# Side-chain changes in a minibinder for nitrogen regulatory protein P-II

The target was nitrogen regulatory protein P-II from Flavobacteriales.

Target sequence: MKLLLITAVEEFEKNVKEILVHAGVSAFSYTSVKGYKSQGKQISLESWFATQVTESDSLLFTVFVPDENVEKVYHYIEKFNQKREFFSRIHLASLDIEKSI

Starting binder sequence: SRQELHRKMLKLIYKIAAKVYNEFEENPDPKGDKEAFKILNQMMKDLDTNLPKLKKGTKELIALLKKQKPGSNRKEAIKYSNELLAAAKEALS

Structure prediction before any mutation:
């Protein structure tokens, strides 16, 4: 059994849900979060944006999956991300579970 | 505000991309899919640096999406693309 942590911009909510269902995951939970990324670089005055926006409306999915389903989730997320070089990516991490009930 | 308008345009591009992805998952067309996401990737890049070019790219995407009879995904992608054009015009005014 693995714990998956998945983050995505809220606009990709349906895409993440479909990915999980197609990977054989029938149950998961998620919540709204704020995503944050420091840019570290100020945009020039000639840009129509005064500063880089570093905060996003995002979702955090918490998913308990059998080990055999983990690679399917990675495959579908990687497929989704391949076309989106300049977009916000769906992020996934998998963690071992020492104990759960 | 200027940041609010940028955020609105960014969210619209994400909505368009989500609908285009769904369209080509449901109705495979590898050539159309590749071209649509080439345009979308350029639109995302232009959002920060070149709003006139963003508008041009958005019109190109609409034209591509209209080449076939619109189902739900194409209709919604076109709707959000028109909203993006309106927001870009406001940002340039």
């Amino acid at each position: 059994m693995k714990l998956l942590l998945i983050t995505a911009v809220e606009e990709f909510e349906k895409n993440v849900k479909e990915i999980l269902v197609h990977a054989g995951v029938s149950a998961f939970s998620y919540t709204s979060v704020k995503g944050y990324k420091s840019q570290g670089k100020q945009i020039s005055l000639e840009s129509w944006f005064a500063t880089q926006v570093t905060e996003s409306d995002s979702l955090l999915f918490t998913v308990f999956v059998p080990d055999e389903n983990v690679e399917k989730v990675y495959h579908y997320i990687e497929k989704f991300n391949q076309k989106r070089e300049f977009f916000s990516r769906i992020h996934l991490a998998s963690l071992d579970i020492e104990k759960s009930i | 505000s200027r940041q609010e308008l940028h955020r609105k345009m960014l969210k619209l591009i994400y909505k368009i991309a989500a609908k285009v992805y769904n369209e080509f998952e449901e109705n495979p067309d590898p050539k159309g899919d590749k071209e649509a996401f080439k345009i979308l990737n350029q639109m995302m890049k232009d959002l920060d640096t070149n709003l006139p070019k963003l508008k041009k790219g958005t019109k190109e995407l609409i034209a591509l999406l209209k080449k076939q009879k619109p189902g739900s995904n194409r209709k919604e992608a076109i709707k959000y693309s028109n909203e993006l054009l309106a927001a870009a015009k406001e940002a340039l005014s």

All structures and effects on binding here were computed predictions, and none was measured.

1. Our first reference, meaning the best design so far, was the starting binder. Design 1 changed it by M9V, K15Y and N41Y. On helix 1, M9 had touched target W48 and K15 target E11; on helix 2, N41 had hydrogen-bonded to the target backbone at K83 and E85. The variant's predicted affinity sank below the reference. Y15 still met E11, but V9 lost W48, and Y41 kept only its contact with target F86. Either loss may have mattered.

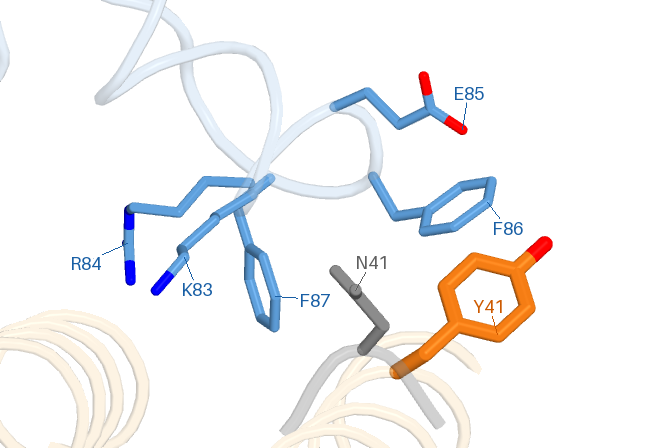
N41Y near target K83, E85 and F86, with the old side chain gray, the new one orange and target residues blue. Only one of the repeated predictions is pictured each time, with dashes for its possible hydrogen bonds; the description keeps to bonds found in a majority of the models.

2. Next came K11T, on helix 1, where the lysine had formed salt bridges with target E10, E11 and D57. Following this change, the binder was expected to bind less tightly. T11 still touched target E11, but the bridges were gone, suggesting that this acidic patch favored a long, positively charged partner.

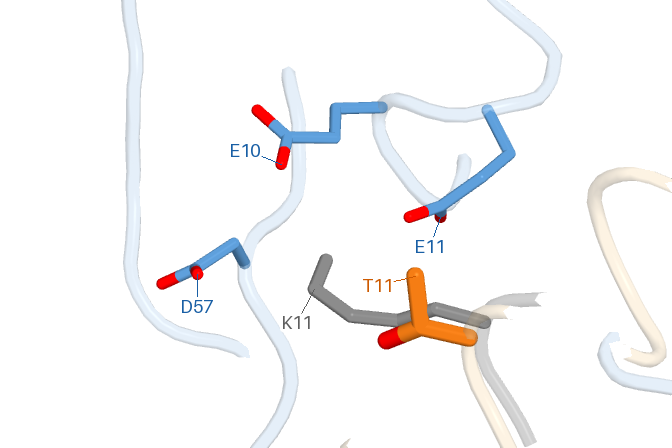
K11T beside target E10, E11 and D57.

3. D48L replaced a binder loop residue that had only grazed target S47, F49 and Q52. In the predictions, it appeared to compromise binding. L48 rested on target F49, while binder R2 lost target W48 and binder E26 came near the like-charged target E18. These shifts offered no clear cause.

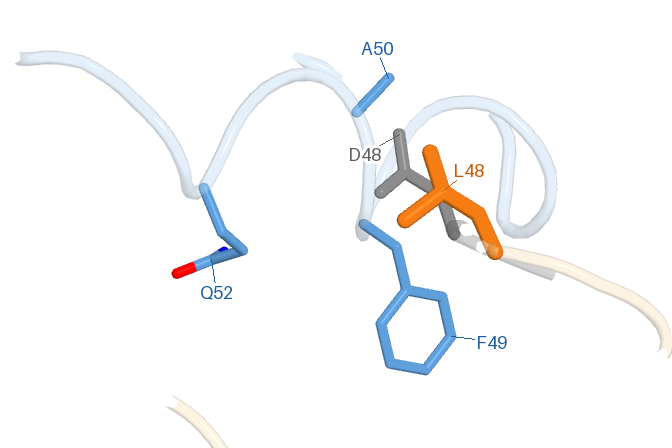
D48L with target F49, A50 and Q52.

4. R2E reversed a charge at the start of helix 1, where arginine had lain against target W48 and F49 and hydrogen-bonded to the W48 backbone. The variant's modelled affinity stayed about level with the reference. E2 made no lasting contact, so the arginine's interactions seemed dispensable.

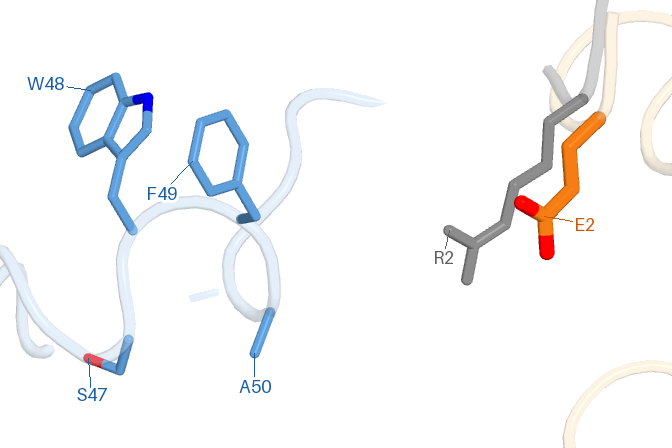
R2E near target S47, W48, F49 and A50.

5. A91I enlarged a helix 4 residue that had touched target W48. With it, the binder was predicted to bind about as tightly as the reference. I91 met the same tryptophan, and its extra bulk apparently added nothing useful.

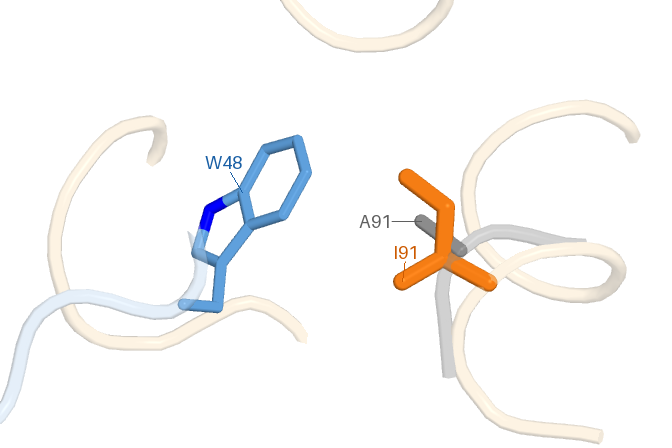
A91I next to target W48.

6. This design combined R2K, Y14D and L47F. Y14, on helix 1, had touched target V9, E11, F12, F87 and S88. R2 had contacted target W48 and F49, which L47 on helix 2 only brushed. The computed effect on binding appeared neutral. K2 and F47 just grazed F49, and D14 kept target E11 and F12 despite sharing the glutamate's charge. New contacts from binder L5, H6 and M9 may have compensated, or the tyrosine ring may not have been essential.

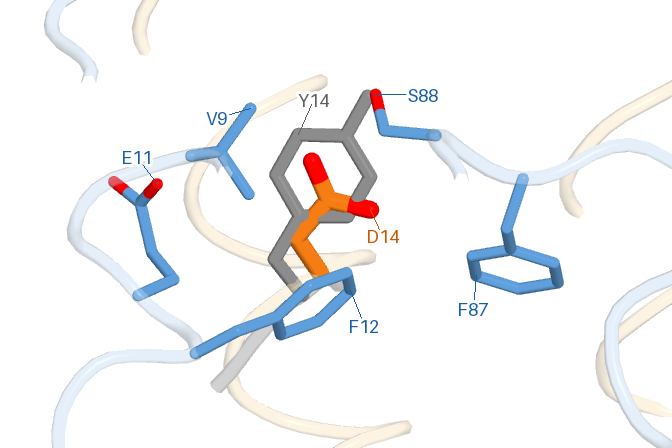
Y14D among target V9, E11, F12, F87 and S88.

7. D48F took us back to the loop aspartate at the edge of target S47, F49 and Q52. Predicted affinity remained close to the reference. F48 reached target V53, perhaps offsetting some cost of removing the aspartate. Binder R2 again lost target W48, so that loss alone was unlikely to explain D48L.

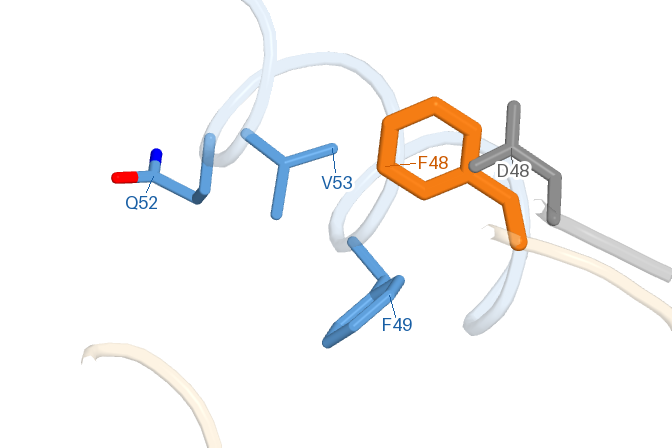
D48F with target F49, Q52 and V53.

8. A17F, N41H and M44F came together. On helix 1, A17 had touched target F87 and made a backbone hydrogen bond with target R84. On helix 2, N41 had bonded to the target backbone, and M44 had lain against target F86 and F87. The binder was expected to hold about as tightly as the reference. F17 met target K83, R84 and F87, H41 kept the K83 backbone bond, and F44 kept F87. Binder Y21, F37 and L40 lost contacts with R84 or F87, so gains and losses may have cancelled.

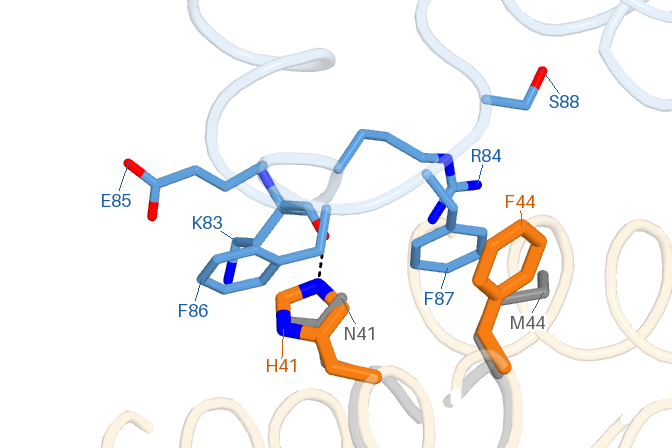
N41H and M44F along target K83 through S88.

9. Then came Y14G, K15R and L51F. Y14 had covered the patch around target F12 and F87, K15 had touched target E11, and L51 on helix 3 had touched target W48. Together the changes appeared to compromise predicted binding severely. R15 kept E11, but G14 hardly reached the target, F51 lost its hold, and binder K11 lost its bridge to E11. Glycine may have left a gap and loosened the helix, though its effect was not isolated.

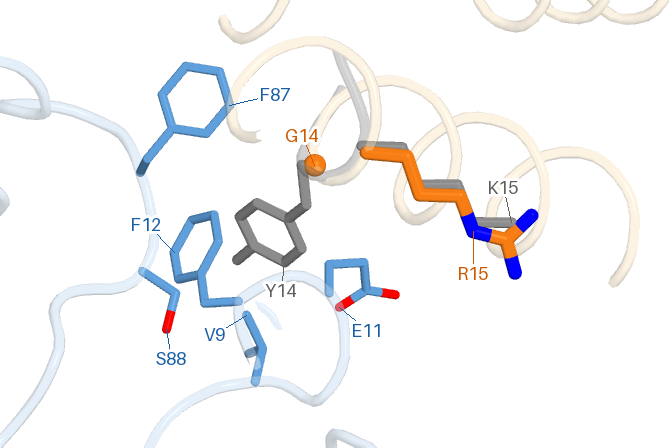
Y14G and K15R facing target V9, E11, F12, F87 and S88.

10. H6R altered a helix 1 histidine that had rested on target W48 and F49. The variant's predicted affinity rose above the reference. R6 gave up W48, kept F49 and hydrogen-bonded to target Q52, so its longer polar reach may have helped. This design became the reference.

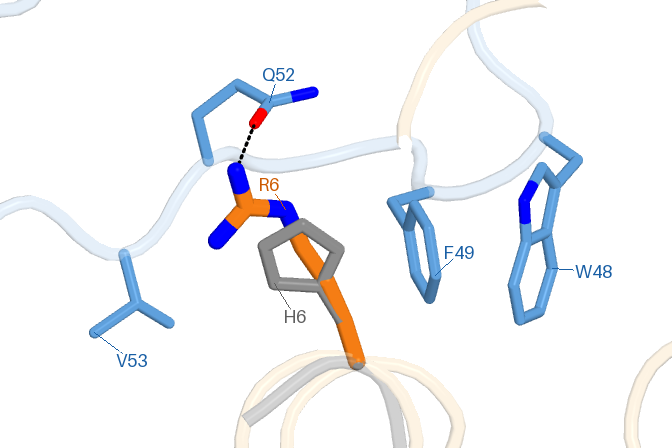
H6R near target W48, F49, Q52 and V53.

11. On that background, D48I replaced the loop aspartate, which here had a backbone hydrogen bond with target S47. Following the change, the binder was expected to bind far less tightly. I48 touched target W48 but lost that bond. A side chain branched so near the backbone may have suited the loop even less than leucine, although the backgrounds differed.

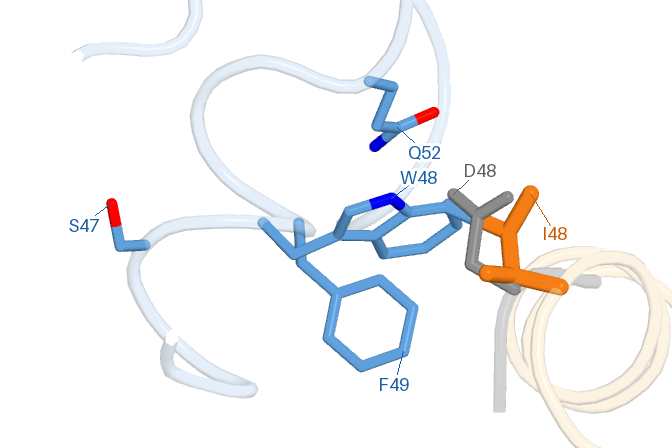
D48I beside target S47, W48, F49 and Q52.

12. A17D put a charge on helix 1 where alanine had touched target F87. In the predictions, it appeared to boost binding. D17 lay against target F12 and formed a salt bridge with target R84. That pairing plausibly outweighed the nonpolar contacts lost by binder I13 and Y14. The new reference carried H6R and A17D.

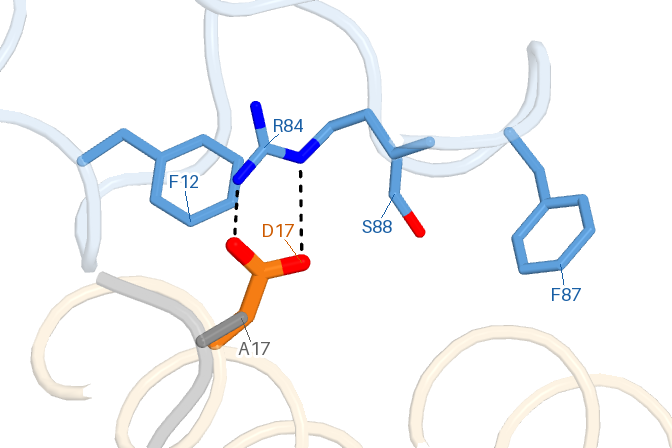
A17D with target F12, R84, F87 and S88.

13. The next design made D17L, N22S and D33Y. D17 had bridged to target R84, N22 on helix 1 had hydrogen-bonded to target N15, and D33 on helix 2 had bridged to target K83. Computed affinity stayed roughly level with the reference. S22 kept the N15 bond and Y33 lost contact, while L17 nestled against target F12, F80, R84 and F87. Nonpolar packing may have made up for the missing salt bridges.

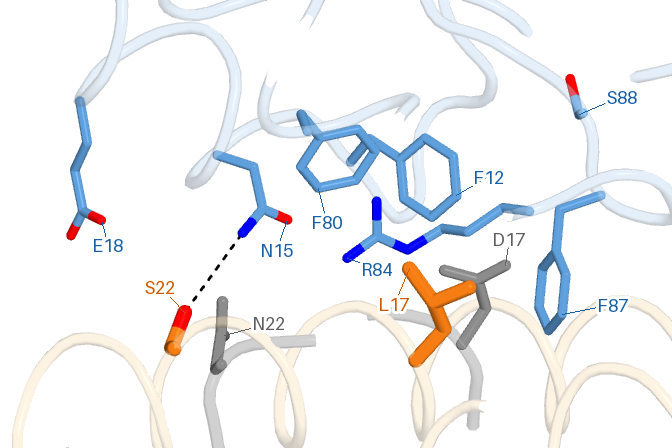
D17L and N22S near target F12, N15, F80, R84 and F87.

14. R6H, Y14N and N22S all fell on helix 1. In the reference, R6 had touched target F49 and T51, Y14 target V9, E11 and S88, and N22 target N15. Following these changes, the binder was predicted to bind more tightly, and it became the reference. H6 regained target W48, S22 kept the N15 bond, and N14 hydrogen-bonded to target E11 and S88. Those new bonds offered a plausible explanation, but no change was tested alone here, so we could not assign the credit.

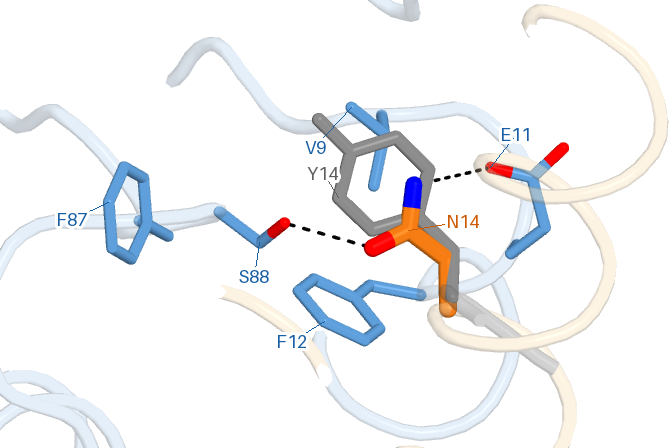
Y14N among target V9, E11, F12, F87 and S88.

15. L51K placed a charge on helix 3, where leucine had leaned on target W48. Its effect on modelled binding appeared neutral, and it was not kept. K51 had no stable partner; other binder residues around the tryptophan probably sufficed.

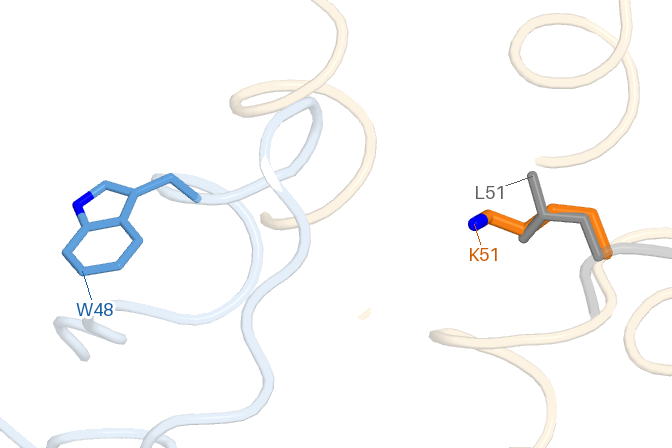
L51K next to target W48.

16. R7T, D17V and Y21F also lay along helix 1. R7 had bridged to target E55 and D57, D17 had bridged to target R84, and Y21 had touched target F80 and K83. The variant's predicted affinity fell below the reference. T7 lost contact, V17 kept only target F12, and F21 met target K79 and F80. Losing salt bridges without the broad packing that L17 had supplied was a likely cause, though the changes were not separated.

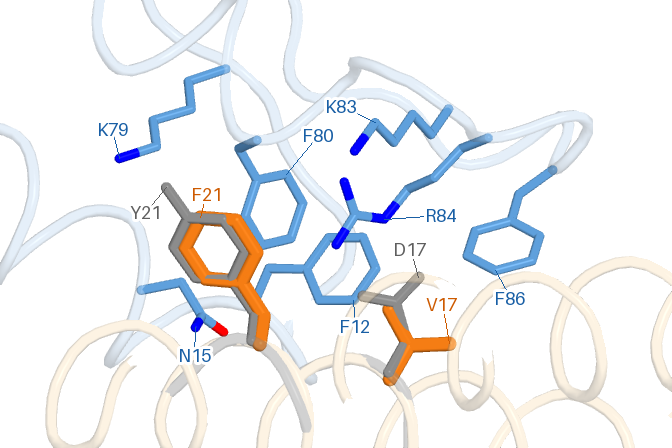
Y21F and D17V with target F12, K79, F80, K83 and R84.

The best overall was design 14, with predicted binding far better than the start. It carried Y14N, A17D and N22S, position 6 having returned to histidine.

Final binder sequence: SRQELHRKMLKLINKIDAKVYSEFEENPDPKGDKEAFKILNQMMKDLDTNLPKLKKGTKELIALLKKQKPGSNRKEAIKYSNELLAAAKEALS

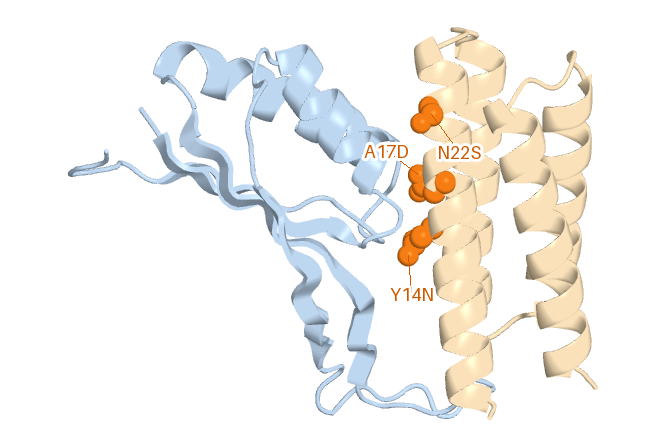
The whole final complex, with the target pale blue, the binder pale orange and the side chains that differ from the start as orange spheres.

So what did this target want? The predictions favored matching charges along binder helix 1: K11 against target E10, E11 and D57, and D17 against target R84, each supported by a single change. R7 near target E55 and D57 probably helped too. In combined changes, leucine appeared a workable alternative at position 17. The favored design also had small hydrogen-bonding side chains at 14 and 22, an aromatic ring at 21 against target F80, and N41 on helix 2 bonding to the target backbone.

Around target W48 and F49, it placed binder H6 and M9 for packing and kept D48 in the loop. Arginine also served at position 6, while positions 2, 51 and 91 tolerated the single changes tried. The predictions argued against removing the charge at 11 and against leucine or isoleucine at 48. Less certainly, because they came with other changes, they disfavored glycine at 14, valine at 9, tyrosine at 41, and giving up the salt bridges at 7 and 17 together.